The binder covers a patch of ectoine dioxygenase, from Pseudomonadota, made of loops and short helical stretches, where charged side chains lie among small and nonpolar ones. Every structure and every effect on binding described here is computed, and none has been measured.

Target sequence: MDAISTAVAAFERDGYYIARSLFSTEEVSALVELIDRSLSPALAPVEFEADVHYPGAPSSKSAPGGSTPRRLLHAFGRDSLFQQVGRHPQIVATLKALMNTDAVRLSQNHHNCVMTKHPGFSSVTSWHQDIRYWRFDRRELVSTWLALGPENAHNGGLLVIPGSHTLDFEPGQFDAALFLRTDLPANEALLAKVVSVDLKAGDMLFFHSRTLHAAGQNDSSVIKRSLVYTYRADDNQPIPETRSAVYEDIPVS

Starting binder sequence: MNEELLDFLEIQMERLEEVTKKNGASVEEMLSDDSTDINENDRRVAKEIVESMISTIEELEKQ

Computed backbone of the complex, before any changes:
């Protein structure tokens, strides 16, 4: 079974797929160097941990750790290296197969960021589906998550619920902030299926917009860096006059 | 005016419509403790959604 057929099978079953060693050590090092120049000083536009009010986040920008970056926004437009990742032929070929389309677009409005988790000041991201925050004709989008170092449960790597992309939920299973409630008996069977997405530098996770995922704090001593894009089929249009439609999406195929 | 707050408010209005339609109830009925035909978890989230919408509107008024 070739790599594309393996990706389609895993993605349909689990709502995610991991392409191992998609990027070389040299390519990862170049991206890390670029990111680090954009973190010190933090080059706008930046989301800080203090901005999100998640568990474990600094209480304000003036509190200890209050200037800790969480996301470098608008990644695609920052540098040609980020663009090369977003347009990578092997990634695009995989996305075409996962979405069963010949025409793929990169969203500038969703993800399109470098996510960072800093030791000591990182926050918890509770269980959610990305699609619940997004406004598109259909609920089938694919995000790419490039690991630029090791990722696991200890350093705030992603946790996922395999197969959750196929499920429908009652409104009360989520809270007002659109996070899955962990205290409901109705959600116990889901939470029992959690797996850790363990990645090495250069691995890429592809995941469905409906896949339930979460992330803990970074309890290691090293910053975790990930480049994250979201893609749609060309015919899966963003809803006009919503934040999904602010910046024009980029054709990548 | 903060586009993120406006988008969040619109999402919450749509969620409230979904929960009321699913329970066959008005917003007033969802927020009341008087009906036994309403899913308890849906009533809880409807109350939280209304509270979050009020907070969001108050934040927008300060902008």

The patch centers on target residues E170 to L184, with R132, Y133, R135 and R243 alongside. The binder, a 63-residue miniprotein, meets it with helices 1 and 3, so residues numbered up to 63 here are the binder's and higher ones are the target's. Each candidate is built on and compared with the current lead, initially the starting design.

## D7Q and V45N

Binder D7, in helix 1, lies against target R243 and hydrogen-bonds to its backbone, while V45, in helix 3, rests on target G172 and D175. What happens when D7Q and V45N put amides at both positions?

The candidate comes out behind in the prediction and cannot be placed reliably on the target. Losing a negative charge near arginine could be costly, as could making a nonpolar contact polar, but the two effects cannot be separated.

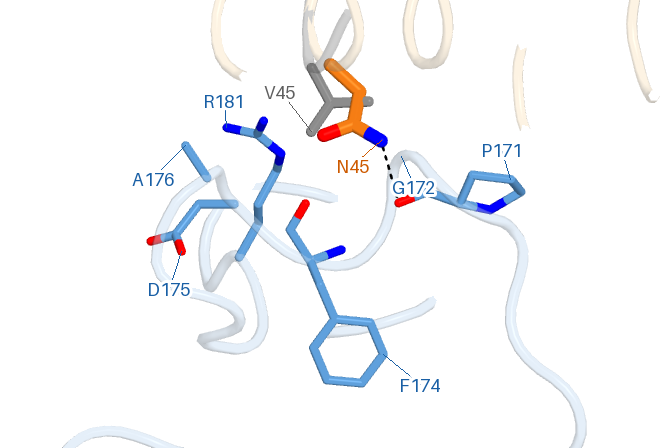
V45N near target G172 and D175, with the old side chain in gray, the new one in orange and target residues in blue. Here and below, any dashes link polar atoms that lie close in one sampled model; a bond that most other predictions lack is treated as absent in the text.

## R15N

Binder R15, in helix 1, hydrogen-bonds to the backbone of target D175 and A176 and leans on L178, but it also sits near the like charge of R132. How does the neutral substitution R15N fare?

It is expected to hurt badly, and the binder's position becomes uncertain. Asparagine removes the repulsion, but is probably too short and polar to replace arginine's contacts.

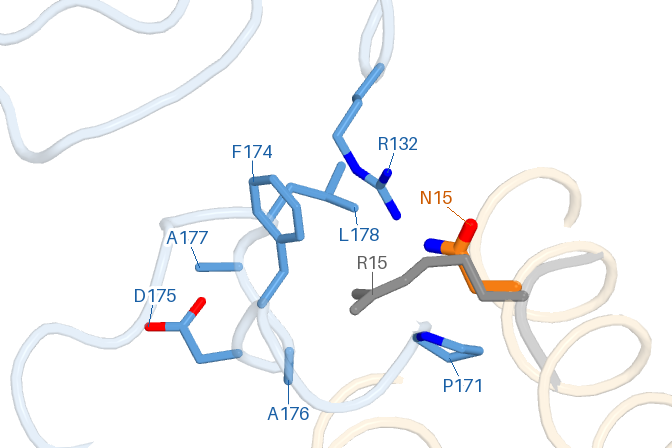
R15N laid onto the earlier design's pose, near target R132, D175, A176 and L178.

## N41W

In helix 3, binder N41 touches target G172 and L184. Does the much larger ring of N41W change anything?

Predicted binding stays about level, and the substitution is not kept. Tryptophan retains L184 and trades G172 for R181, while binder R15 is no longer close to R132. The position seems to have room for bulk without rewarding it.

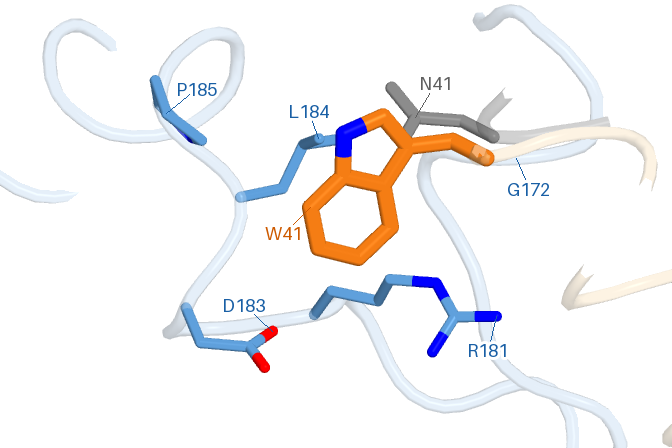
N41W among target G172, R181 and L184.

## N41S and R44D

Along helix 3 from N41, with its G172 and L184 contacts, binder R44 forms a salt bridge with target D183 and lies against the like-charged R181. What follows from pairing N41S with the charge reversal R44D?

The modelled interaction gets weaker, and no dependable pose emerges. Aspartate might suit R181, but it would face D183 with the same charge. The smaller serine may also give up contact, so neither substitution can take the blame alone.

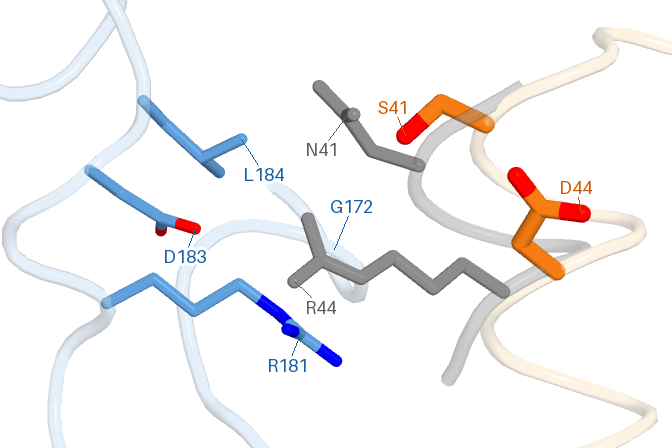
R44D and N41S near target G172, R181, D183 and L184.

## R15K

R15K keeps the positive charge of the binder arginine that reaches target D175, A176 and L178. Can lysine stand in for it?

This candidate underperforms by a wide margin in silico, with no trustworthy placement. Lysine lacks arginine's broad, forked hydrogen-bonding group, so it plausibly keeps the repulsion from R132 while losing what compensated for it.

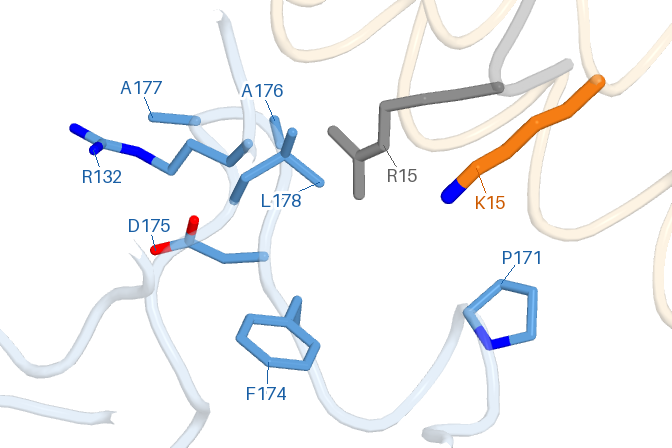
R15K beside target R132, D175, A176 and L178.

## F8Y and Q12L

In helix 1, binder F8 only grazes target A176, and Q12 hydrogen-bonds to that residue's backbone. What do F8Y and Q12L do together?

The pair is predicted to boost binding greatly, and this candidate becomes the current lead. L12 rests against A176, while Y8 just brushes A176 and A177. Elsewhere, binder R15 gains a hydrogen bond to the P171 backbone, I49 meets A176, and D7 loses its hydrogen bond to R243. Better nonpolar cover of A176 may contribute, though the gain cannot be assigned to either substitution.

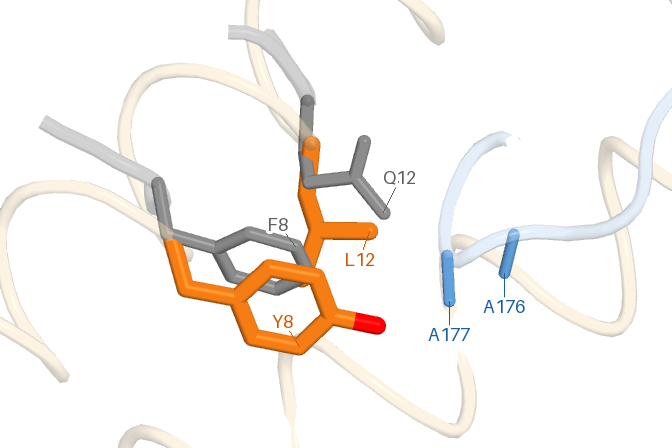
Q12L and F8Y next to target A176 and A177.

## R15L

Binder R15 now hydrogen-bonds to the backbone of target P171, D175 and A176, still touching L178 and still near R132. What is the effect of R15L, whose side chain can form no hydrogen bonds?

It outperforms the current lead in silico and is carried forward. Leucine keeps the L178 contact without a charge to oppose R132. Binder Y8 and E48 both gain hydrogen bonds to the A176 backbone, L12 loses touch with A176, and D42 is no longer near the like charge of E170.

Unlike asparagine or lysine, leucine may make up for arginine's lost bonds by offering a compact, wholly nonpolar partner for L178. Those two were tested before F8Y and Q12L, however, so the surroundings may matter too.

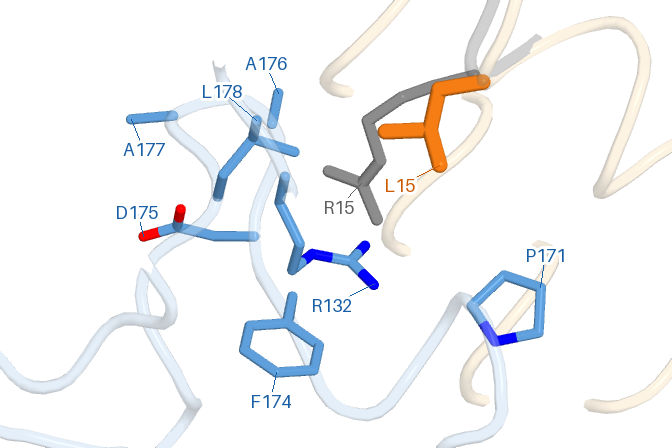
R15L near target R132, A176 and L178.

## E18W and K22Y

Further along helix 1, binder E18 and K22 both touch target P171, and K22 forms a salt bridge with E170. How do the aromatic substitutions E18W and K22Y compare?

The modelled interaction gets much weaker. Both rings contact E170 and P171, W18 also reaches R132, and binder V45 picks up P171. However, the K22 salt bridge is gone, binder R44 loses its bridge to D183, I11 leaves Y133, and D42 comes near E170 again. The added surface apparently fails to repay the poorer charge pairing, though either substitution could be responsible.

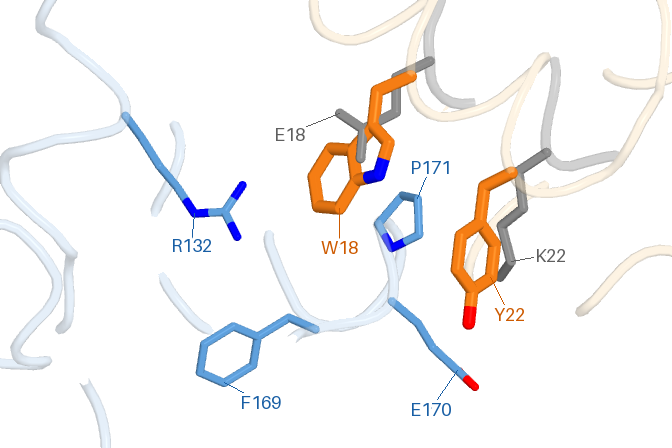
E18W and K22Y around target R132, E170 and P171.

## V45L

Binder V45 sits over target G172 and D175. What difference does the extra carbon of V45L make?

The substitution is expected to help, and it joins the current lead. Leucine keeps valine's contacts and extends to P171 and A176, although binder I11 loses Y133. Glycine has no side chain and alanine very little, so a somewhat longer nonpolar residue probably fills the space above them better.

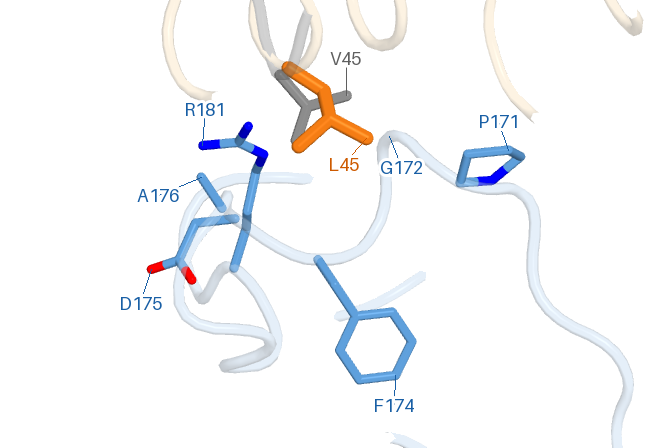
V45L over target P171, G172, D175 and A176.

## L45W

Binder L45 spans target P171, G172, D175 and A176. What if L45W enlarges it again?

The candidate falls far behind in the prediction, and its docking is uncertain. A rigid double ring is probably more than this space can hold.

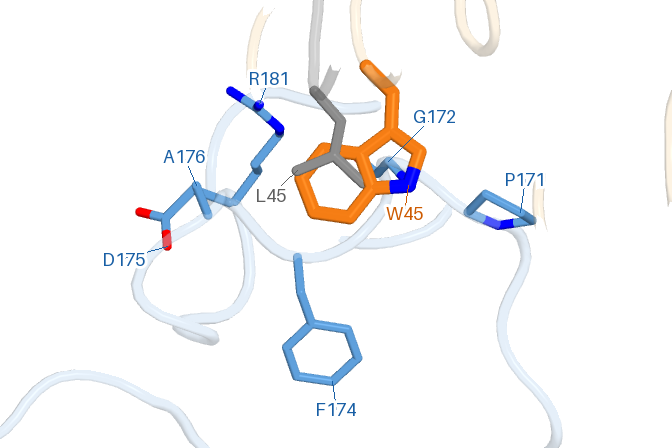
L45W by target P171, G172, D175 and A176.

## D7E and E48V

Binder D7 touches target R243, while E48, in helix 3, forms a salt bridge with R181 and a hydrogen bond to the A176 backbone. What comes of combining D7E with E48V?

Together they are predicted to diminish binding sharply, leaving no reliable pose. Valine can make neither of E48's polar interactions, which is a plausible cause, but the longer acid at position 7 is not tested separately.

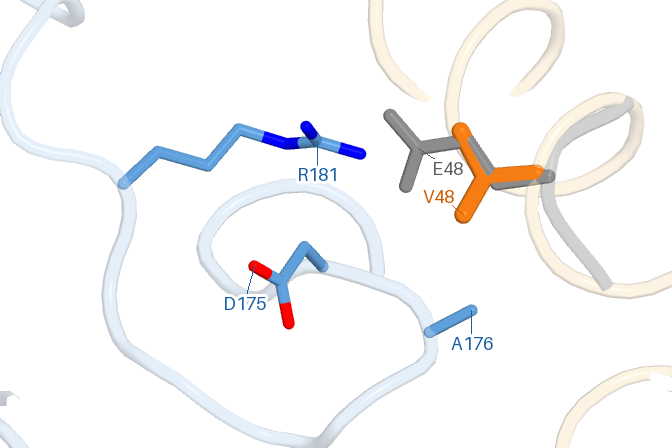
E48V laid onto the earlier design's pose, near target D175, A176 and R181.

## Y8K and D42A

Binder Y8 hydrogen-bonds to the backbone of target A176, and D42, in helix 3, to that of G172. How does the binder respond to Y8K with D42A?

The pair is expected to hurt a great deal. Neither new residue keeps a consistent contact with the target. Each helix thus loses a backbone attachment, which likely explains the drop without showing which matters more.

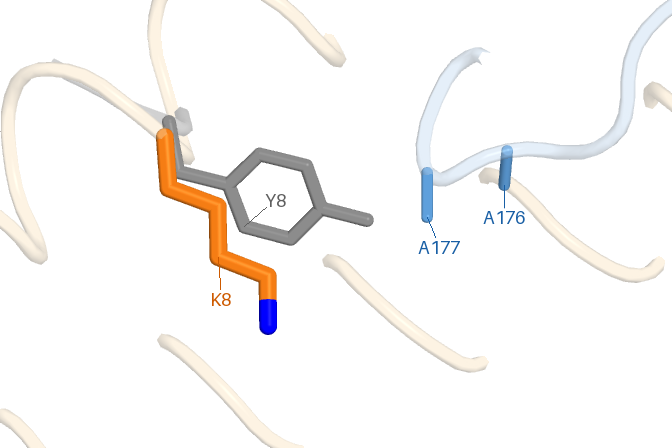
Y8K near target A176 and A177.

## Y8F and L45A

Y8F removes the hydroxyl from the binder tyrosine that bonds to target A176, and L45A trims the leucine lying across P171, G172, D175 and A176. Where does this leave the candidate?

It underperforms heavily in silico and cannot be positioned with confidence. Phenylalanine cannot make the hydrogen bond, and alanine probably leaves a gap. Because they come together, this does not measure the hydroxyl's own worth.

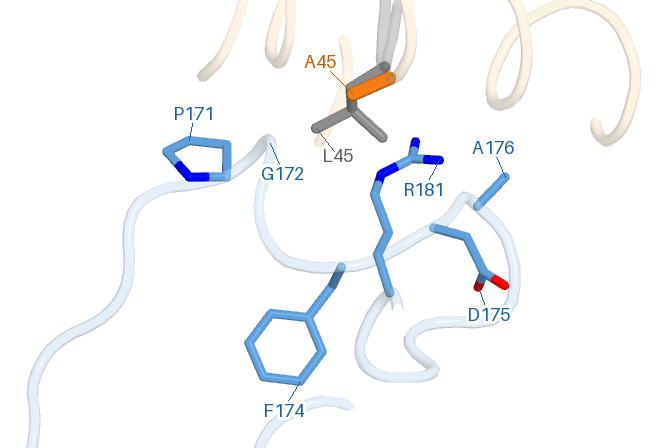
L45A near target P171, G172, D175 and A176.

## K22R

Binder K22 pairs with target E170 and touches P171. Does K22R shift the balance?

The modelled interaction is essentially unchanged, so lysine stays. Arginine preserves the salt bridge and the P171 contact and also lies against E170, suggesting that either long, positive side chain serves here.

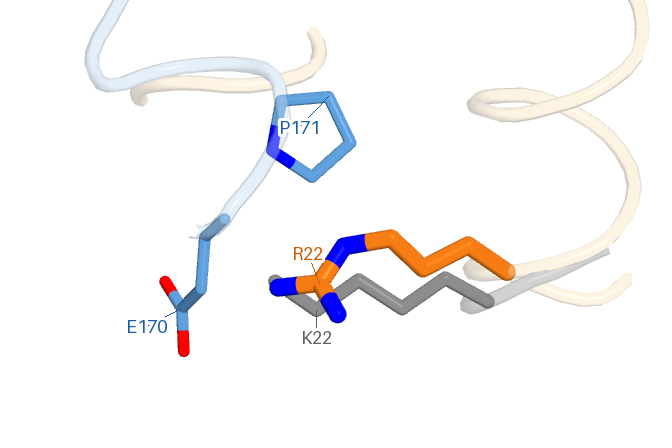
K22R beside target E170 and P171.

## I49E

Binder I49, in helix 3, makes only glancing contact with target A176. What happens with the charged substitution I49E?

It is predicted to diminish binding severely, and no credible pose remains. So faint a contact does not explain the loss. Glutamate may be unwelcome near the nonpolar A176, or may disturb packing between the binder's own helices.

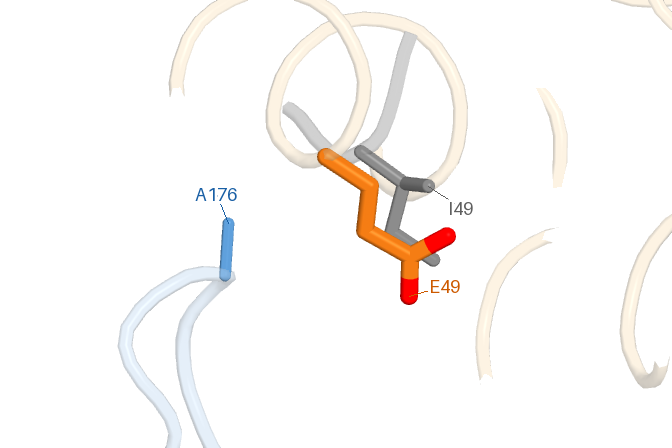
I49E near target A176.

## What this target wants from a binder

The best design carries F8Y, Q12L, R15L and V45L. It comes out far ahead of the start in the prediction, with a confidently modelled interface.

Final binder sequence: MNEELLDYLEILMELLEEVTKKNGASVEEMLSDDSTDINENDRRLAKEIVESMISTIEELEKQ

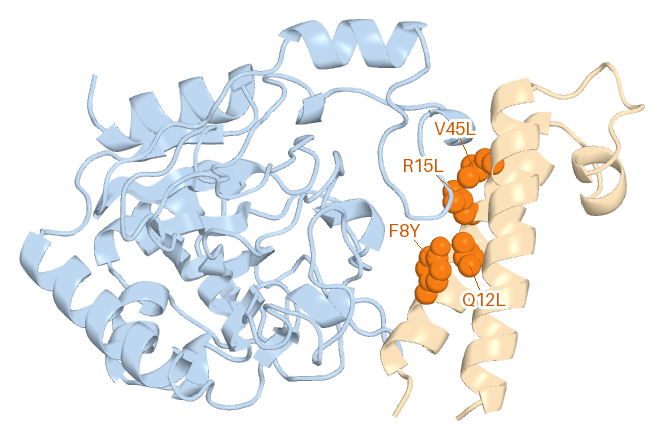
The whole final complex, with the target in pale blue, the binder in pale orange and the side chains that differ from the start as orange spheres.

The predictions favor medium-sized nonpolar side chains around the target's P171 to L178 stretch. Binder position 45 does best with leucine among the residues tried, and position 49 prefers isoleucine to glutamate. Leucine is also favored at 15, and at 12 together with Y8. Neither of those leucines keeps a clear target contact in the final model, where binder I11 touches L178, so their benefit may be partly indirect.

Around this center, binder Y8 and E48 hydrogen-bond to the target's A176 backbone and D42 to that of G172. Salt bridges join binder E14 to target R135, K22 to E170, R44 to D183 and E48 to R181. The predictions favor retaining this polar network, although E14 is never varied and the evidence for the rest comes mostly from paired substitutions. Position 22 accepts lysine or arginine, and 41 tolerates tryptophan.

They disfavor asparagine or lysine at 15, tryptophan at 45, glutamate at 49, and combinations that shrink position 45, make it polar, or give up salt bridges for nonpolar or aromatic surface.